Client: An aspartate on a helix of the target sits against the backbone of my nanobody's CDR2 loop. The target is a barnase inhibitor from Gammaproteobacteria.

Target sequence: MKHLGLDLRPGIVRLEDPLDADAVVERLAAAGFCAVRVDRAPVFDRETLMHALYQALQLPAWFGFNLDALADALAALEAINGRRWVLVFQDFTVLEDSDPELAETFCEIVDEACALPKAGLVAAVLLAGRT

Starting nanobody: EVKLVESGGGLVQPGGSLRLSCAASGSAISNLRVGWYRQTPGKQRDLVADIFIFGLIRYGDSVKGRFTISRDNTKNTVYLQMNSLKPEDTAVYYCYGEDSSGNEYWGQGTQVTVSS

Folding the sequences together gives this model.
């Protein structure tokens, strides 16, 4: 948290500063998190969101590629070597503009998962976009 | 108030089977991550199996292939079918529940003893 100049609280964290996602990932990794950038390719619908998360979180082959499966997968996520996960999006507005209901549901799923007492997921950091 | 009550424990010989039940009240089990932990004296509670809210099932490594977790939402009950039991399965088995707000619920436990 102090490494980013922010209070990194559980759940969705929106940052308005024009930060680079890869730099944020590196800072979070140095602070002891398993940080990953999700939107290495544009995330604009359910298929691209699920595929991006599957790859970023290294989800197992049984992952069902739907929101219910995602909610269970995030709730079941375990820390790696004691390091909890942080998701980083460079530009979440791409999904918010193209599918606002999906974007809202995703954020609710993340907030619920991060609030669980055994949560392996700490936060999803949503950066201001860089077109 | 969510309450979890286990039943079905007992003494069984190696290679035998038992079925544990956990009846829930105060909430529908479809709203909970539900499952089973077990504990031997002097050790921490270990995950045996659980079912997440939307149906994801997880097993501990030592029980995969021998134990099957299931739930019956109409009876508000979660089950653990334990086959091919071994002496190392001897433990107190606790029913566990976790709601979407992160509140945790534990049963009082049922003893399973696998002995010749």
């Amino acid at each position: 948290m102090k490494h980013l100049g922010l209070d990194l609280r559980p759940g969705i964290v929106r940052l308005e500063d024009p930060l680079d996602a890869d730099a944020v990932v590196e800072r979070l990794a140095a602070a002891g998190f398993c940080a990953v950038r999700v939107d290495r390719a544009p995330v604009f619908d359910r298929e691209t969101l699920m595929h991006a998360l599957y790859q970023a979180l290294q989800l197992p082959a049984w992952f069902g590629f739907n929101l219910d499966a995602l909610a269970d997968a995030l709730a079941a996520l375990e820390a790696i070597n004691g390091r909890r996960w942080v998701l980083v999006f460079q530009d979440f507005t791409v999904l918010e503009d193209s599918d606002p209901e999906l974007a809202e549901t995703f954020c609710e799923i993340v907030d619920e998962a991060c609030a669980l007492p055994k949560a392996g997921l700490v936060a999803a950091v949503l950066l201001a976009g860089r077109t | 108030e969510v309450k979890l009550v286990e039943s079905g424990g007992g003494l069984v010989q190696p290679g035998g089977s038992l079925r544990l039940s956990c009846a829930a009240s105060g909430s529908a089990i479809s709203n909970l991550r539900v499952g089973w932990y077990r504990q031997t004296p002097g050790k921490q509670r270990d995950l045996v199996a659980d079912i997440f809210i939307f149906g994801l099932i997880r097993y501990g490594d030592s029980v995969k292939g021998r134990f099957t977790i299931s739930r019956d939402n109409t009876k508000n009950t979660v089950y653990l079918q334990m086959n091919s039991l071994k002496p190392e399965d001897t433990a107190v088995y606790y029913c566990y529940g976790e709601d979407s707000s992160g509140n945790e619920y534990w049963g009082q436990g049922t003893q399973v003893t696998v002995s010749s």

What surrounds that aspartate?

Consultant: Every structure and binding verdict here comes from computation, not experiment. Numbering runs sequentially along each chain, with no antibody scheme.

The aspartate is target Asp72, which makes backbone hydrogen bonds with nanobody residues 53 to 56, while CDR2's Phe52, Phe54 and Leu56 pack around it. Nanobody Arg58 forms a salt bridge with target Glu78. In CDR3, Tyr96, Glu98 and Glu104 meet the target loop from Leu116 to Lys118. Each variant is compared with the baseline, the best nanobody so far.

Client: What about methionine in place of Phe52, lysine in place of Arg58 and glutamine in place of Glu104?

Consultant: Predicted affinity falls sharply. In the baseline, Phe52 lies against target Asp72, Ala75 and Ala76, while Arg58 and Glu104 form salt bridges with target Glu78 and Lys118. The variant has no reliable pose, so the damage cannot be traced to one swap.

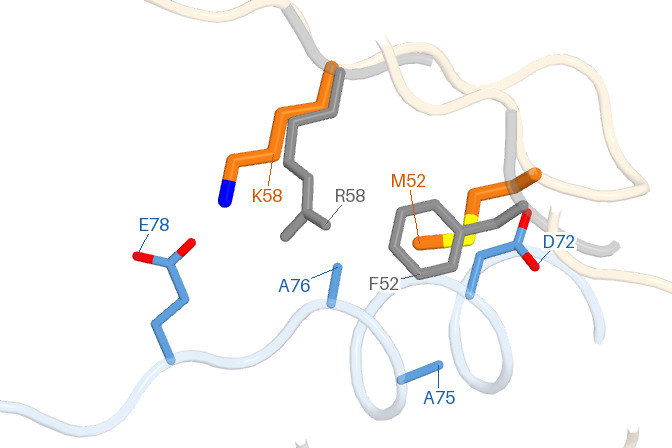
Met52 and Lys58 overlaid on the baseline pose near target Asp72 and Glu78, with old side chains gray, new ones orange and target residues blue. Each close-up shows one of several predicted models, with close polar atoms joined by dashes; the description keeps to bonds found in a majority of the models.

Client: And glutamine in place of Glu98 with aspartate in place of Ser100, both in CDR3?

Consultant: This variant ranks far lower. Glu98 normally rests on target Leu116 and Pro117, and Ser100 grazes target Glu112 and Leu116. Aspartate might repel that target glutamate, though the new arrangement is too uncertain to tell.

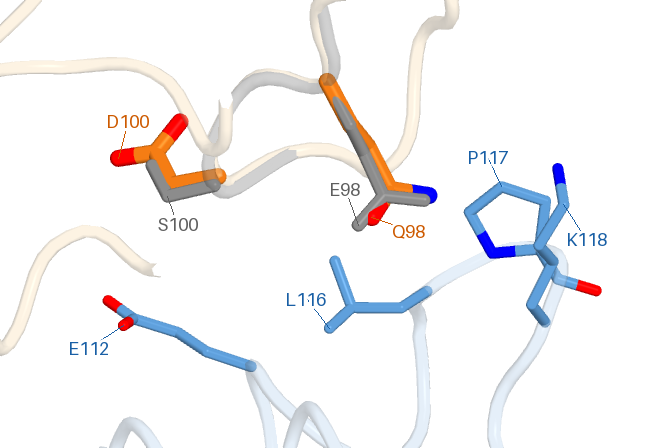
Gln98 and Asp100 overlaid on the baseline pose near target Glu112, Leu116 and Pro117.

Client: How about phenylalanine in place of Leu56 and glutamine in place of Glu104?

Consultant: It is expected to be a much weaker binder. Leu56 fits against target Trp62 and Asp72, where a ring needs more room, and glutamine lacks the charge that pairs with target Lys118. Without a dependable pose, either could be responsible.

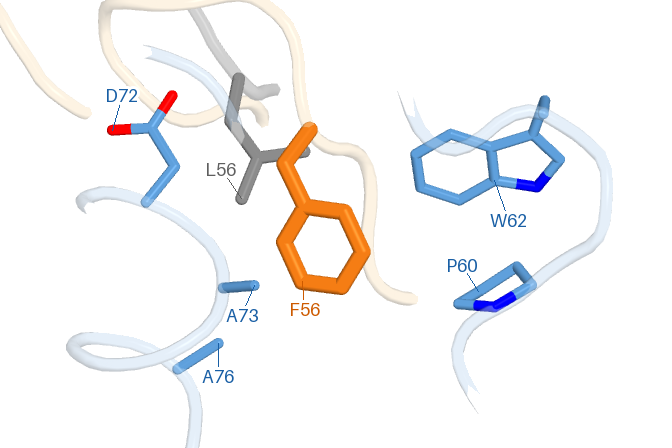
Phenylalanine in place of Leu56, near target Trp62, Asp72 and Ala76.

Client: What of methionine in place of Leu32, in CDR1, with tyrosine in place of Phe54?

Consultant: Predicted affinity rises, and this becomes the baseline. Tyr54 keeps the old ring's packing against target Asp68, Ala71 and Asp72, along with its backbone hydrogen bond. Position 32 has no lasting target contact either way, and Glu104 loses its salt bridge to target Lys118. The contacts do not explain the gain.

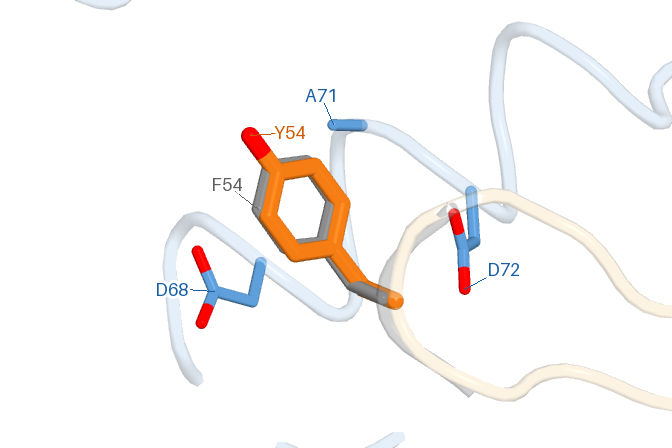
Tyrosine in place of Phe54, near target Asp68, Ala71 and Asp72.

Client: Suppose we put arginine in place of Phe52 and tyrosine in place of Glu98?

Consultant: The pair is predicted to be strongly deleterious. No clear pose emerges. Arginine plausibly covers the methyl groups of target Ala75 and Ala76 less well than a nonpolar ring, and tyrosine may crowd target Leu116 and Pro117.

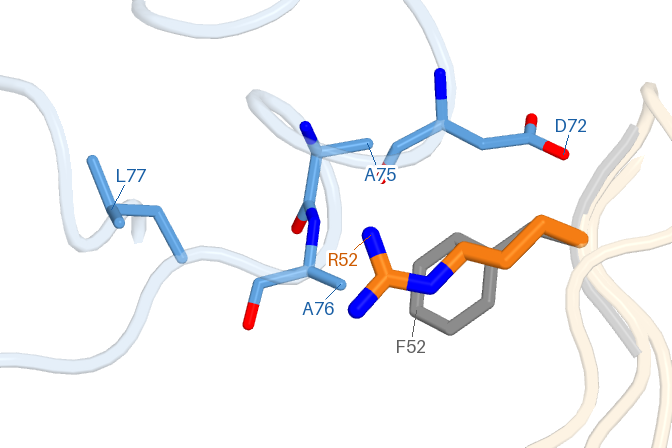
Arg52 overlaid on the baseline pose near target Asp72, Ala75 and Ala76.

Client: And asparagine in place of Phe52, with tyrosine in place of Asp99 in CDR3?

Consultant: Predicted affinity falls steeply. Asp99 only brushes target Leu116, so trading the well-packed Phe52 for a small polar amide seems the likelier cause, but the variant cannot be placed reliably.

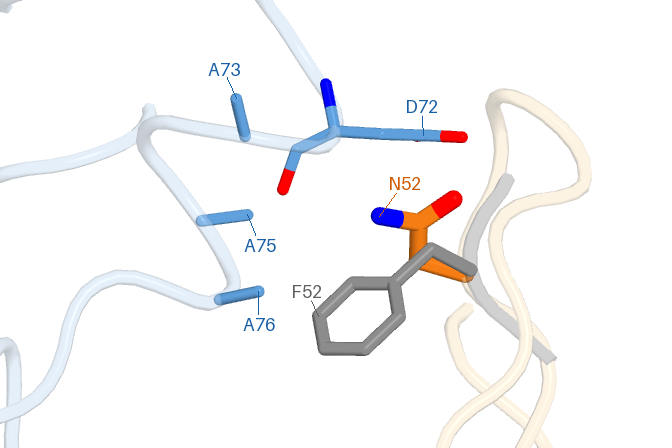
Asn52 overlaid on the baseline pose near target Asp72, Ala75 and Ala76.

Client: Within CDR2, what about arginine in place of Ile53 and phenylalanine in place of Leu56?

Consultant: That ranks lower. Position 53 loses its backbone hydrogen bond to target Asp72, and the arginine only skims that residue and target Glu112. Phe56 keeps leucine's contacts and adds target Ala76. Its bulk may nudge the loop out of position, though the swaps are not separated.

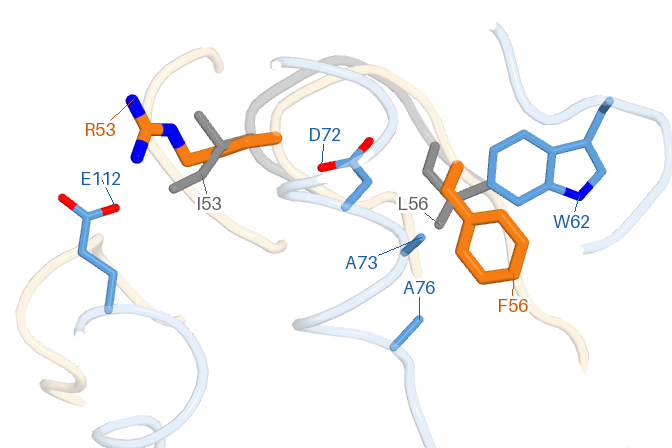
The Arg53 and Phe56 swaps near target Trp62, Asp72, Ala76 and Glu112.

Client: What happens with proline in place of Ala28 in CDR1, leucine in place of Met32 and phenylalanine in place of Tyr54?

Consultant: A weaker binder is expected. Positions 28 and 32 make no stable target contact, and position 54 keeps the same partners, so the contacts offer no reason. Undoing the earlier pair of swaps could matter, as could proline's constraint on the backbone.

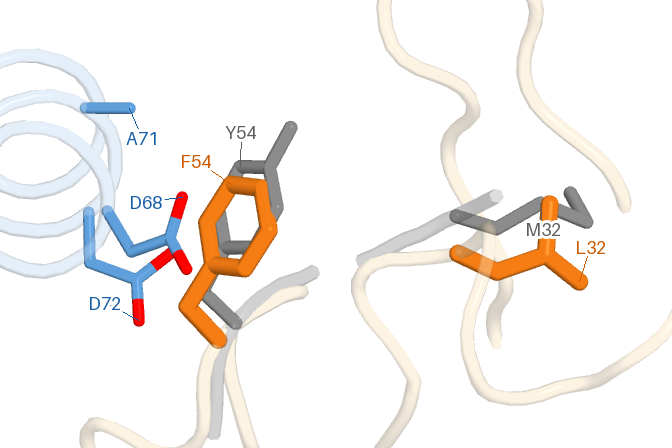
The Phe54 and Leu32 swaps, shown with target Asp68, Ala71 and Asp72.

Client: How do tyrosine in place of Ile53, tryptophan in place of Leu56 and valine in place of Glu104 fare?

Consultant: They rank far lower, with no trustworthy pose. Two larger rings may crowd the backbone segment that holds target Asp72, while valine replaces a longer side chain resting on target Pro117.

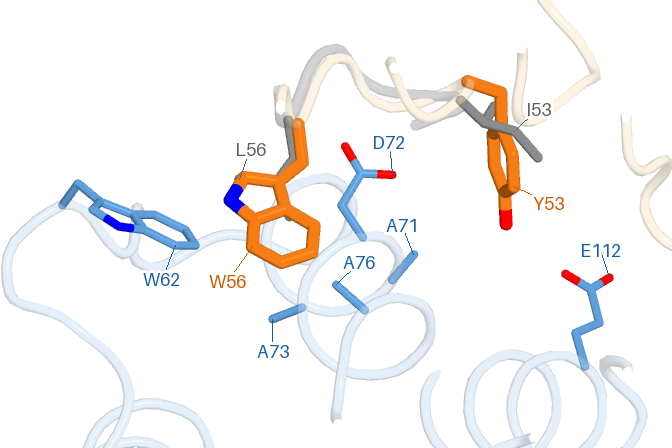
Tyr53 and Trp56 overlaid on the baseline pose near target Trp62, Asp72 and Glu112.

Client: And threonine in place of Phe52, with asparagine in place of Gly102 in CDR3?

Consultant: Predicted affinity falls a long way, and the pose is unresolved. Threonine is probably too short to cover the target helix as Phe52 does. Gly102 lightly touches target Leu116 and Pro117, where an added side chain could also interfere.

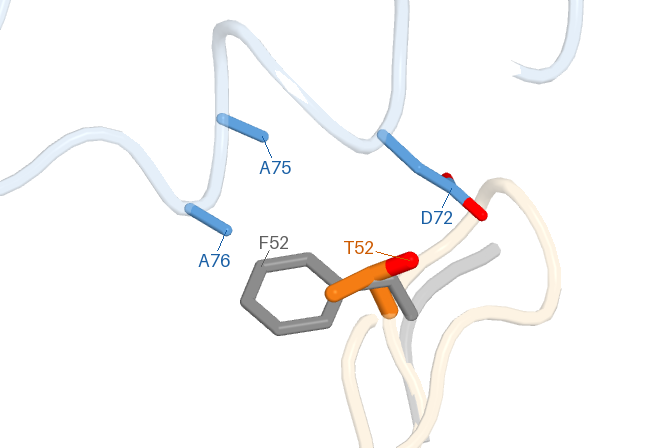
Thr52 overlaid on the baseline pose near target Asp72, Ala75 and Ala76.

Client: What about asparagine in place of Arg33, in CDR1, with arginine in place of Ile53?

Consultant: This is expected to be a much stronger binder, and both swaps join the baseline. Arg53 keeps the backbone hydrogen bond to target Asp72 and adds a salt bridge to target Glu112, which isoleucine cannot make. Asn33 grazes target Ala75 and Leu116, whereas Arg33 has no steady partner. Elsewhere, framework Tyr37 and CDR3's Tyr96 now pack against target Lys118, and Ser100 against target Glu112.

The earlier Arg53 variant, carrying Arg33 and Phe56, lacks this bridge, so context seems to matter. A smaller, neutral residue at 33 may let the nanobody settle closer.

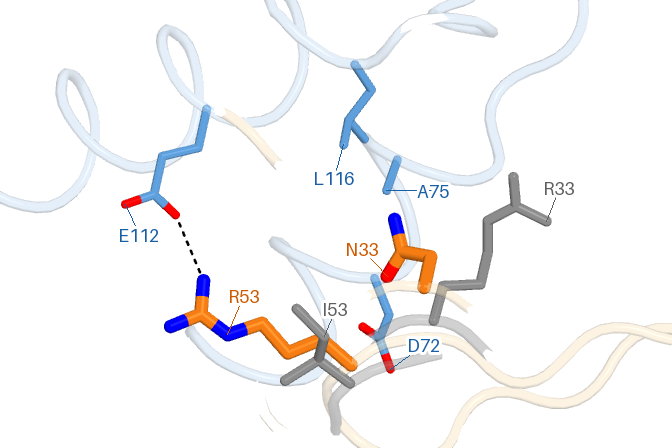
The Arg53 and Asn33 swaps near target Asp72, Ala75, Glu112 and Leu116.

Client: Suppose we use isoleucine in place of Phe52 and valine in place of Glu98?

Consultant: That is predicted to be highly deleterious. The pose is uncertain, but being nonpolar may not suffice. These branched side chains may match neither the flat ring on the target helix nor glutamate's reach to target Leu116 and Pro117.

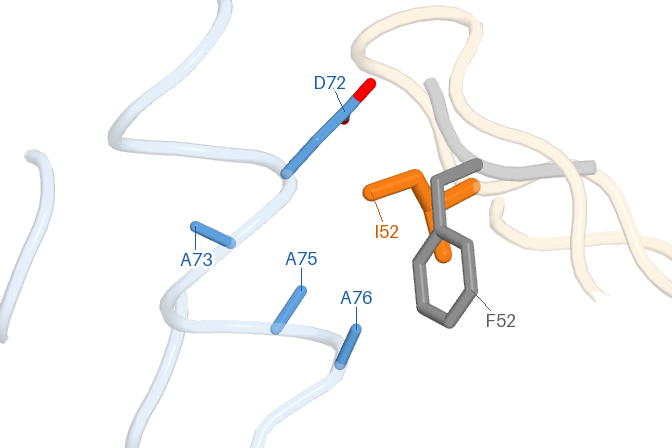
Ile52 overlaid on the baseline pose near target Asp72, Ala75 and Ala76.

Client: And phenylalanine in place of Tyr54 with glutamine in place of Glu98?

Consultant: Predicted affinity falls markedly. Position 54 keeps its contacts, but Gln98 loses target Pro117 while retaining Leu116. Tyr96 also stops packing against target Lys118, and Ser100 against target Glu112. The losses cluster in CDR3, suggesting that Glu98's charge helps seat that loop, although the swap is not isolated.

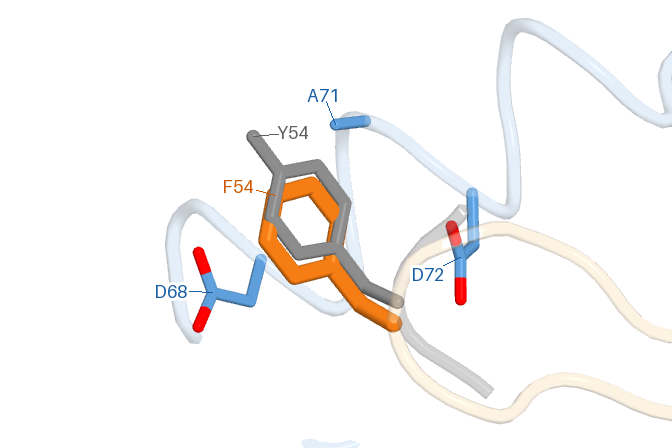
Phenylalanine in place of Tyr54, near target Asp68, Ala71 and Asp72.

Client: What of leucine in place of Asp99 and leucine in place of Gly102?

Consultant: The variant ranks far lower and finds no convincing pose. In this baseline, Gly102 and target Ala115 share a hydrogen bond between their backbones, while Asp99 skims target Ala115 through Pro117. Leucines may obstruct that close approach or reshape the loop.

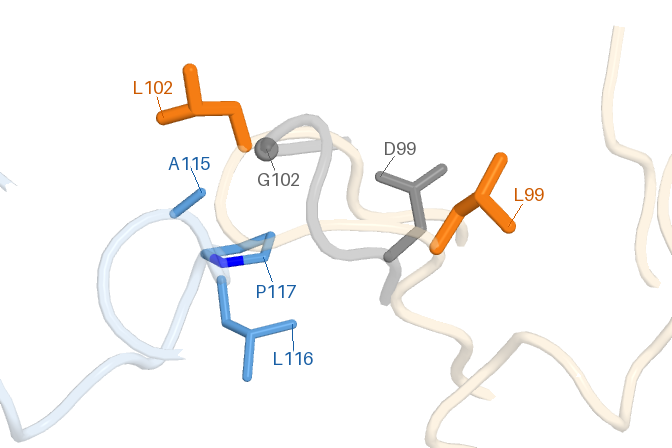
Leu99 and Leu102 overlaid on the baseline pose near target Ala115, Leu116 and Pro117.

Client: How about isoleucine in place of Tyr54, histidine in place of Leu56 and tyrosine in place of Asp99?

Consultant: A far weaker binder is expected. The swaps remove the ring lying on target Asp68 and Ala71, put a more polar residue beside target Trp62 and add bulk to CDR3. Any could contribute, and the resulting pose is too doubtful to decide.

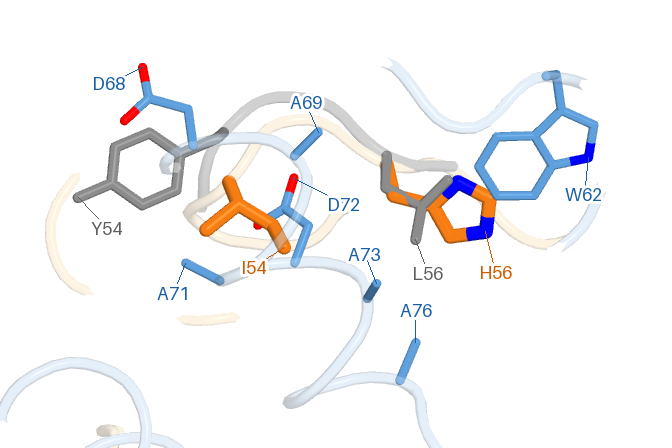
Ile54 and His56 overlaid on the baseline pose near target Trp62, Asp68 and Asp72.

Client: And serine in place of Ile29 in CDR1, phenylalanine in place of Tyr54 and arginine in place of Ser101 in CDR3?

Consultant: Together they are predicted to be beneficial, and all three enter the baseline. Position 29 still has no steady target contact, Phe54 keeps tyrosine's contacts, and Arg101 gives up serine's light touch on target Ala115. Arg58 gains packing against target Glu78, but the swapped residues' own contacts do not explain the result. Added positive charge may suit this acidic target.

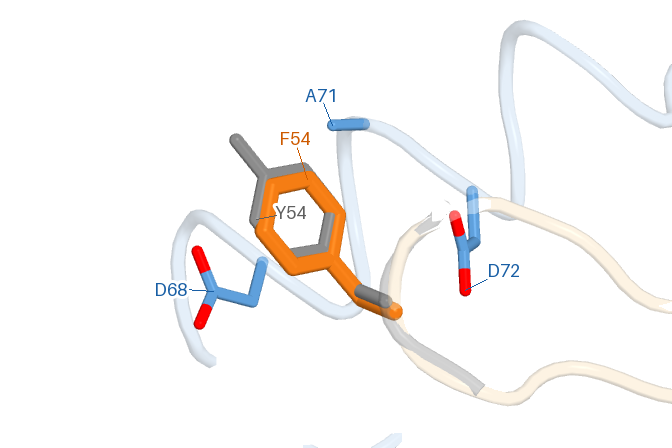
Phenylalanine in place of Tyr54, beside target Asp68, Ala71 and Asp72.

Client: What about asparagine in place of Arg58, phenylalanine in place of Tyr96 and arginine in place of Gly102?

Consultant: Predicted affinity falls sharply, leaving no reliable pose. Arg58 pairs with target Glu78 and hydrogen bonds to the backbone of target Ala76, which short, neutral asparagine is unlikely to reproduce. Tyr96, against target Lys118, loses its hydroxyl, and Arg102 may crowd target Ala115 and Pro117.

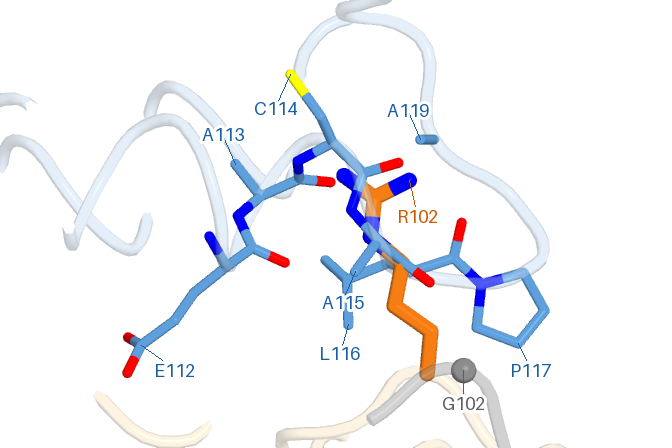
Arg102 overlaid on the baseline pose near target Ala115, Leu116 and Pro117.

Client: Which design ranks highest overall?

Consultant: The one carrying Ser29, Met32, Asn33, Arg53 and Arg101, with position 54 back to phenylalanine. Its modelled interface is confident, and it is expected to be a much stronger binder than the starting nanobody.

Final sequence: EVKLVESGGGLVQPGGSLRLSCAASGSASSNMNVGWYRQTPGKQRDLVADIFRFGLIRYGDSVKGRFTISRDNTKNTVYLQMNSLKPEDTAVYYCYGEDSRGNEYWGQGTQVTVSS

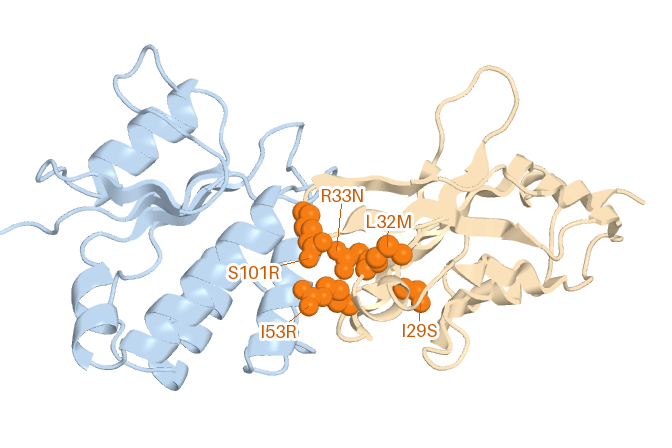
The final complex, with the target pale blue, the nanobody pale orange and side chains that differ from the start as orange spheres.

Client: So what does this target want from a binder?

Consultant: The predictions favor a CDR2 backbone hydrogen bonded to target Asp72, surrounded by phenylalanine at 52, phenylalanine or tyrosine at 54 and leucine at 56. Arginines at 53 and 58 pair with target Glu112 and Glu78, the former in designs with the smaller, neutral Asn33. Against the target loop from Leu116 to Lys118, they favor Glu98, Glu104, Tyr37 and Tyr96, with small residues at 100 and 102.

They disfavor replacing Phe52, putting rings at 56, removing the acids at 98, 99 or 104, shortening Arg58 and enlarging Gly102. Each of those swaps comes with others, so these cautions are inferences from combinations.